The site on this NAD(P)H-dependent oxidoreductase confronted a binder with two kinds of chemistry side by side: a helix exposing aromatic and aliphatic side chains, and a polar region of threonines, arginines and glycine-rich loops whose backbone was available for hydrogen bonding.

Target sequence: MNKPKKNKKPKSAKAKKTFAPGKQANSKKSKKLVVFYSRTGITRKVANAIAQELQAELEELVDKKSRKGIMGWLSGGRDAMKKILTELEPLEKDLSEYEIIVIGTPIWAGNMAPAARTFLSQNRGKLKKVAFFHTRGGSGLEKVEKELWQALSATAASATVAAKSLALLRREVVKDLHADKVKEFAKQLIG

Starting minibinder, 64 residues: MSEEGMTKKERKELAAFRLGFIIRSIELYLKGAELSEDSIEAIENTPDEILAVAKKSLKTLKED

All structures and effects on binding were computed, not measured, and reflect how a predictive model judged the interface.

At the start, the binder's three helices met the target between Ile70 and Met81, while the loop joining its first two helices reached target Trp108, Gly137 and Arg170. Each round was built on and compared with the working design, the best obtained up to that point.

## Round 1: positions 34 and 36

The loop replacements Glu34→Pro and Ser36→Met ranked far worse than the starting design. Glu34 had rested against target Ser139 and Gly140, and Ser36 against target Trp108, but the variant could not be placed reliably. Proline restricts the backbone and may have distorted the loop, although it was not tested alone.

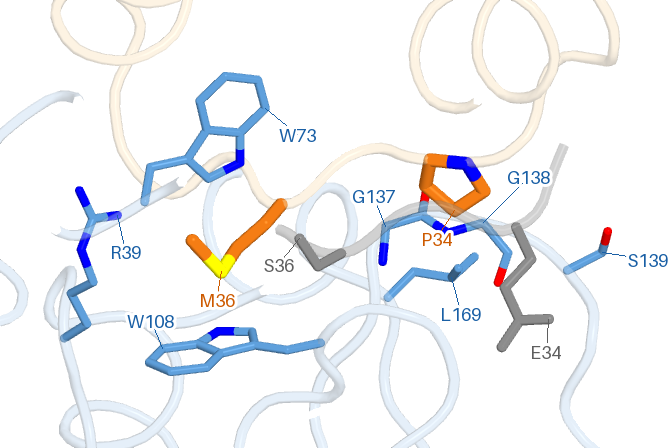
Glu34→Pro and Ser36→Met are overlaid on the earlier complex near target Trp108 and Ser139, with old side chains gray, new ones orange and target residues blue. These views use one predicted model apiece and draw its polar contacts as dashes; some don't hold up in repeat predictions, and the text doesn't count them.

## Round 2: positions 42 and 49

Ala42→Leu with Glu49→Leu gave a much poorer predicted binder. The original residues, in the second and third helices, had touched target Trp73 and Ile70, respectively. Leucine is chemically compatible with both, but no dependable arrangement emerged to explain the loss.

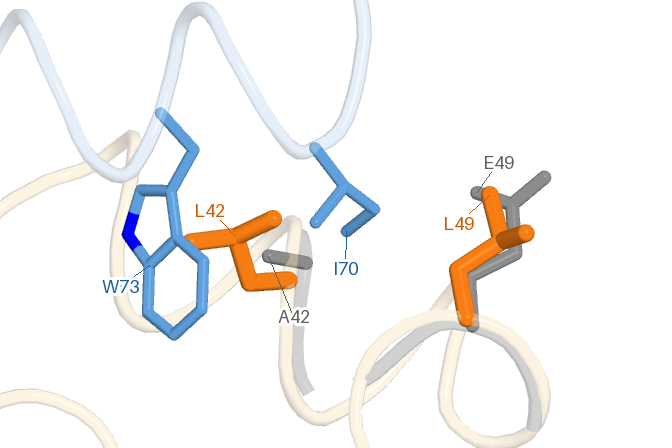
Ala42→Leu and Glu49→Leu are overlaid on the earlier complex beside target Ile70 and Trp73.

## Round 3: positions 21 and 37

Phe21→His and Glu37→Gln were together expected to hurt binding greatly. In the first helix, Phe21 had covered target Trp73, Leu74, Gly77 and Met81, while Glu37 in the loop had hydrogen-bonded to target Thr135 beside Arg170. The variant's placement was uncertain; either a more polar ring or the missing negative charge could have been responsible.

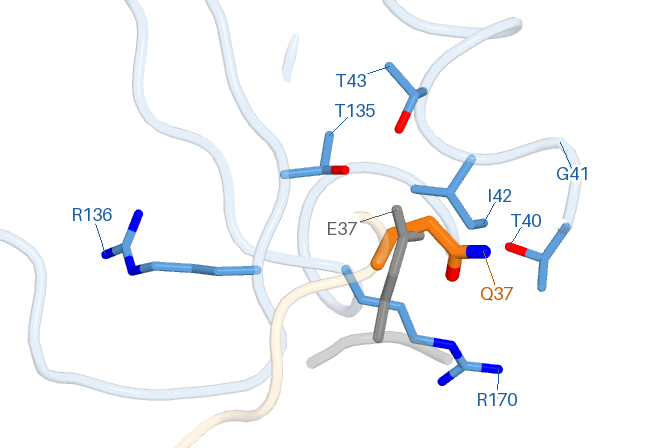
Glu37→Gln is overlaid on the earlier complex among target Thr43, Thr135 and Arg170.

## Round 4: position 34

Glu34→Phe alone ranked better and entered the working design. Where glutamate had simply leaned on target Ser139 and Gly140, Phe34 formed a main-chain hydrogen bond with Ser139 and contacted Gly140, Leu141 and Val144. Binder Asp38 also reached target Thr40. The gain plausibly came from added nonpolar contact, a better-seated loop backbone, or both.

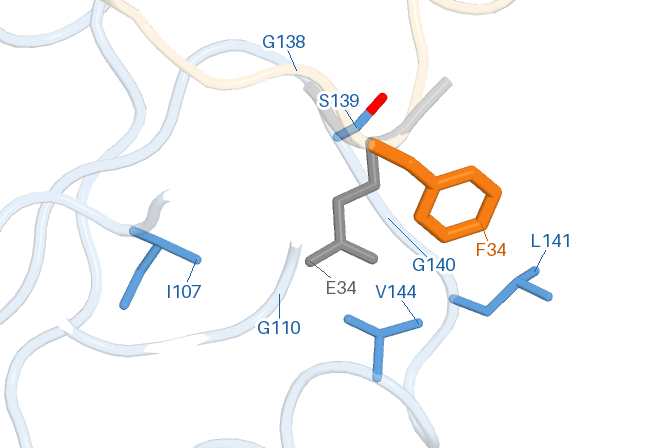
Glu34→Phe is shown with target Ser139, Gly140, Leu141 and Val144.

## Round 5: positions 17 and 50

With Phe17→Asp and Ile50→Met, the design ranked far worse. Phe17 in the first helix had lain against target Arg78 and Met81, and Ile50 in the third against target Ile70 and Trp73. No trustworthy complex was predicted. Trading an aromatic ring for a short, charged group may have cost hydrophobic contact, though methionine's role was unresolved.

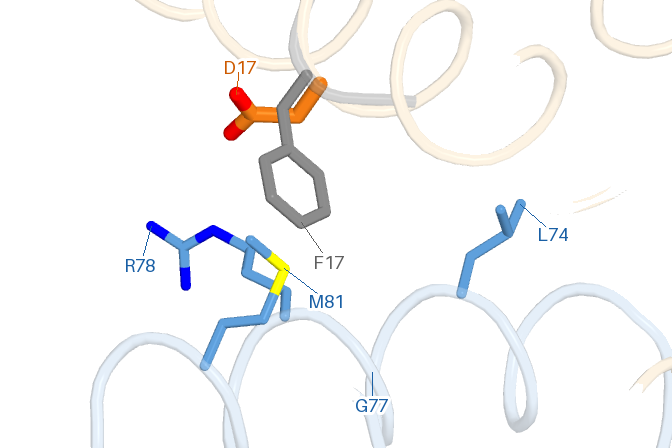
Phe17→Asp is overlaid on the earlier complex near target Arg78 and Met81.

## Round 6: positions 18 and 50

Combining Arg18→Asn with Ile50→Phe produced a far poorer predicted binder. Both positions kept their target partners, Leu74 for the former and Ile70 and Trp73 for the latter, but binder Ile22 lost touch with target Leu74. This modest change did not explain so large a drop.

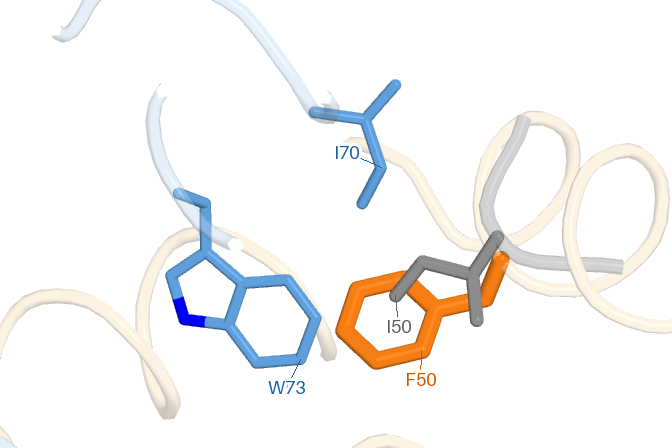
Ile50→Phe is shown beside target Ile70 and Trp73.

## Round 7: positions 37 and 41

Glu37→Leu plus Glu41→Met was expected to hurt severely. Glu37 had hydrogen-bonded to target Thr43 and Thr135, and Glu41, in the second helix, had formed a salt bridge with target Arg170. Nonpolar side chains can supply neither interaction, which may be why the variant found no well-defined position.

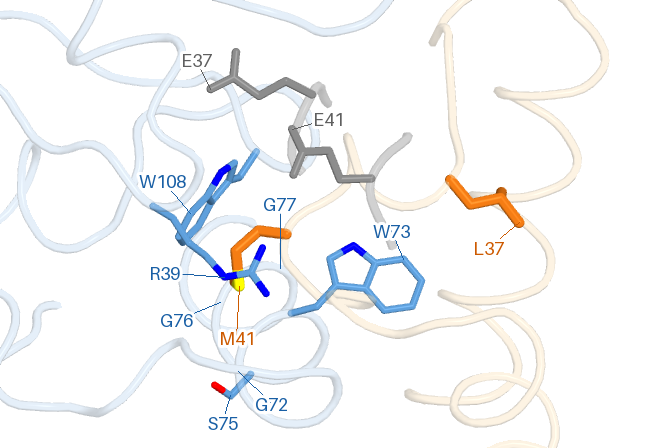
Glu37→Leu and Glu41→Met are overlaid on the earlier complex, with target Arg39, Trp73 and Trp108 drawn.

## Round 8: positions 21 and 41

The pair Phe21→Tyr and Glu41→Phe ranked much worse. Its binding geometry was unresolved, but the old contacts suggested two possible costs: a hydroxyl added to the ring facing target Trp73 and Leu74, and loss of the salt bridge to target Arg170.

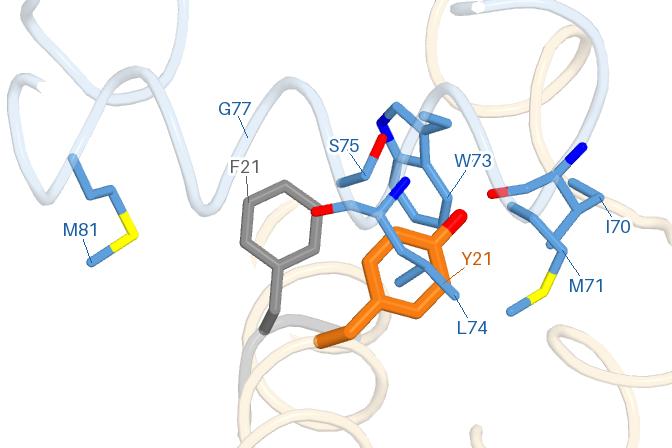
Phe21→Tyr is overlaid on the earlier complex against target Trp73, Leu74, Gly77 and Met81.

## Round 9: positions 40 and 42

Ile40→Ala and Ala42→Val, both in the second helix, made a much poorer predicted binder. Binder Ile40 had contacted target Gly137 and Arg170, and Ala42 had met target Trp73. Shortening the isoleucine may have removed support beside the polar region, but without a credible complex the cause remained open.

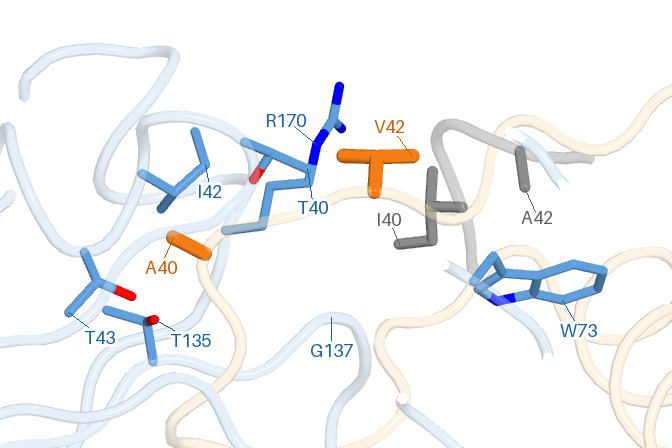
Ile40→Ala and Ala42→Val are overlaid on the earlier complex near target Trp73, Gly137 and Arg170.

## Round 10: positions 41 and 49

Introducing Glu41→Asn and Glu49→Trp was expected to hurt substantially. Neutral asparagine could not preserve the salt bridge to target Arg170, and tryptophan added bulk where Glu49 had met target Ile70. Either might have mattered, as the new contacts could not be assigned reliably.

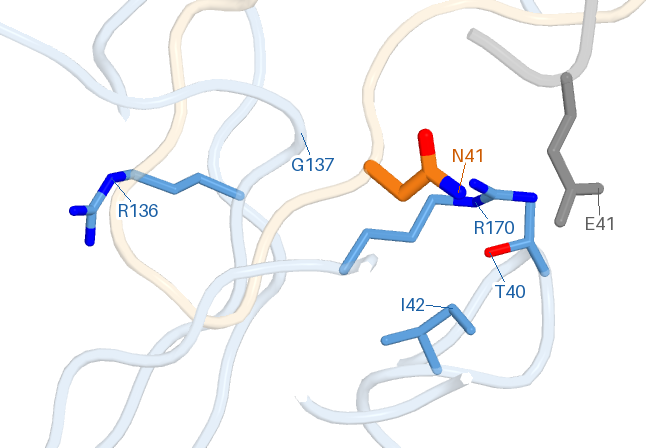
Glu41→Asn is overlaid on the earlier complex near target Thr40 and Arg170.

## Round 11: positions 36 and 46

Ser36→Met with Thr46→Tyr yielded a better predicted binder, and both replacements were carried forward. Met36 kept serine's contact with target Trp108 and extended to Trp73 and Gly77. In the loop after the second helix, Tyr46 settled against target Ile70, which threonine had only grazed. Binder Leu35 switched a main-chain hydrogen bond from target Gly137 to Ala109, while binder Ile22 and Phe34 lost target Trp73 and Leu141, respectively.

The larger side chains probably covered more nonpolar surface, though neither could be credited alone. Met36 being tolerated here pointed to proline as the likelier problem in round 1.

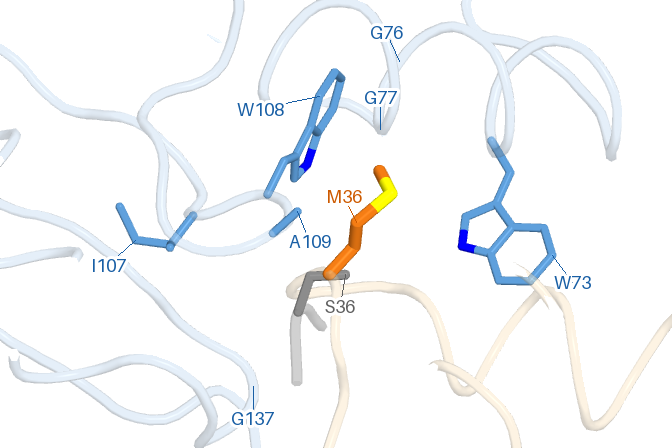
Ser36→Met is shown among target Trp73, Gly77 and Trp108.

## Round 12: positions 34 and 42

Phe34→Gly and Ala42→Ile ranked better and joined the working design. Phe34 had bonded through its backbone to target Ser139; Gly34 instead paired with the backbone of target Gly137. Binder Ile42 retained alanine's contact with target Trp73. Elsewhere, binder Met36 reached target Gly76, and binder Glu37 gained a hydrogen bond to target Thr40 and contact with Arg170, although binder Ile22, Asp38 and Ile40 lost some packing. Glycine's flexibility may have let the loop settle more closely, but its effect was not separated from isoleucine's.

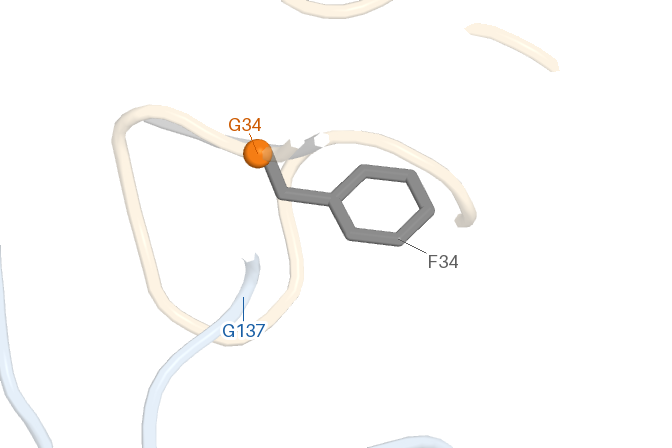
Phe34→Gly is shown next to target Gly137.

## Round 13: positions 18 and 37

The variant carrying Arg18→Gln and Glu37→Ala ranked far worse. Glu37 had hydrogen-bonded to target Thr40, Thr43, Thr135 and the Ile107 backbone, and had formed a salt bridge with Arg170. Ala37 managed only contact and a backbone hydrogen bond with that arginine. Gln18 merely brushed target Met71 and Leu74, whereas Arg18 had rested on Leu74, and binder Met36 withdrew from target Gly76 and Gly77. Loss of the polar network was the likelier cause, though it was not isolated.

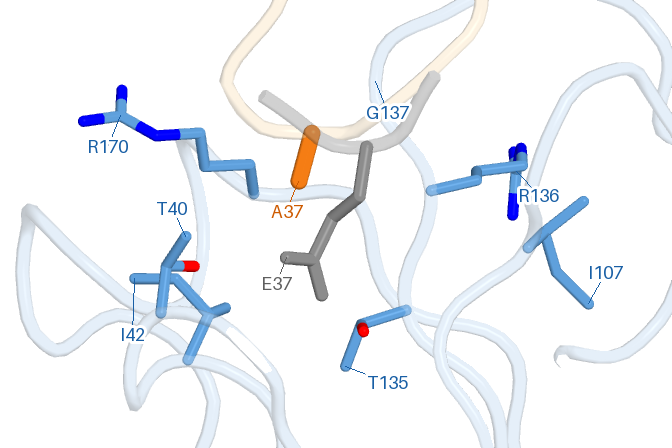
Glu37→Ala is shown with target Thr40, Ile107, Thr135 and Arg170.

## Round 14: positions 33 and 34

Ala33→Tyr together with Gly34→Ala was expected to hurt. Tyr33 still touched target Gly138, and Ala34 kept the main-chain bond to target Gly137 while adding contact there. However, binder Glu37 lost its backbone bond to target Ile107 and its packing against Thr135 and Arg136, suggesting that extra bulk had shifted the loop.

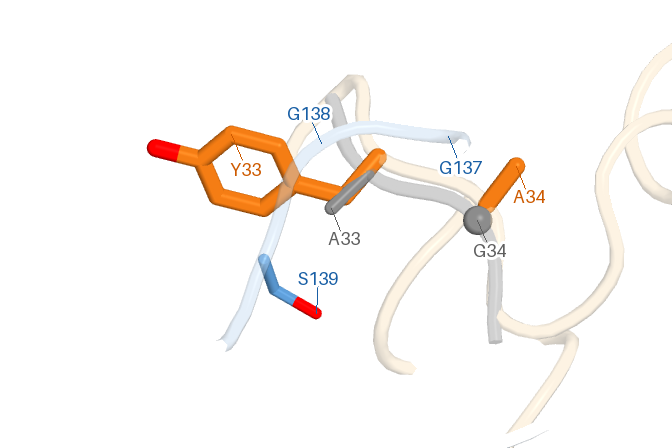
Ala33→Tyr and Gly34→Ala are shown along target Gly137, Gly138 and Ser139.

## Round 15: positions 35 and 42

Leu35→Gln and Ile42→Trp resulted in a poorer predicted binder. Gln35 preserved leucine's backbone bond and contact with target Ala109, and Trp42 spread beyond target Trp73 to Gly69 and Ile70. Binder Glu37 nevertheless lost its salt bridge to target Arg170, which may have outweighed the broader coverage.

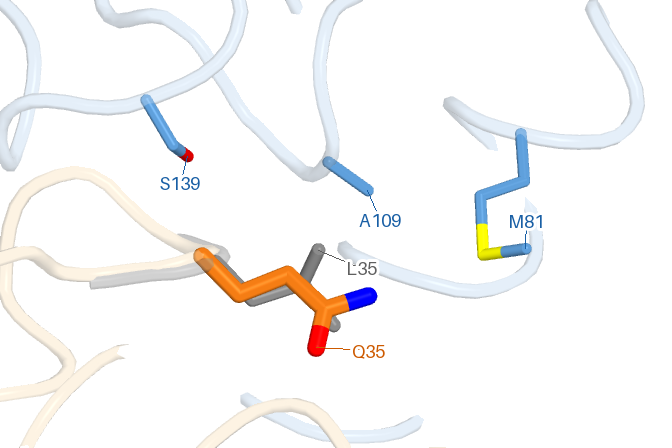
Leu35→Gln is shown with target Met81, Ala109 and Ser139.

## Round 16: position 35

On its own, Leu35→Ile ranked worse. The backbone bond and contact with target Ala109 persisted, yet the salt bridge between binder Glu37 and target Arg170 again disappeared. Isoleucine branches closer to the backbone than leucine and may have altered the loop's shape enough to disturb the glutamate two residues away.

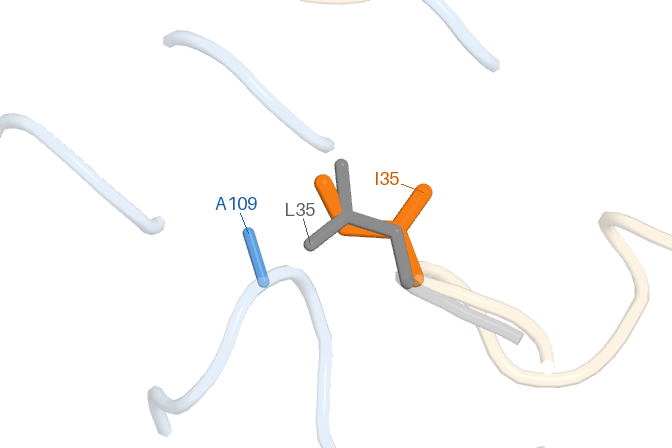
Leu35→Ile is shown beside target Ala109.

## The resulting design and the site's preferences

The round 12 design was the best overall and ranked far better than the start. It carried Glu34→Gly, Ser36→Met, Ala42→Ile and Thr46→Tyr, and its interface was predicted with confidence.

Final sequence: MSEEGMTKKERKELAAFRLGFIIRSIELYLKGAGLMEDSIEIIENYPDEILAVAKKSLKTLKED

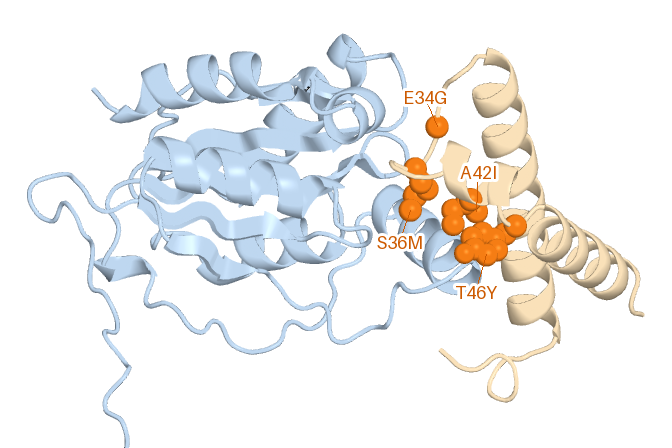
The final complex is shown with the target pale blue, the binder pale orange and the side chains that differ from the start as orange spheres.

Against the target's Ile70–Met81 helix, the predictions favored largely nonpolar cover: phenylalanines at binder positions 17 and 21, isoleucines at 42 and 50, and Met36 spanning target Trp73 and Trp108. Tyr46 accompanied a gain but was not among the final contacts. In the polar region, they favored Glu37 among the target's threonines, with both Glu37 and Glu41 pairing with target Arg170. A flexible Gly34 and Leu35 supplied main-chain bonds to target Gly137 and Ala109.

The predictions disfavored designs that removed either glutamate's charge, made positions 17 or 21 more polar, put proline at 34, or enlarged 33 and 34 together, although all of that evidence came from paired replacements. Even a conservative replacement of Leu35 was unfavorable, and added contact did not pay when the network around Glu37 was weakened.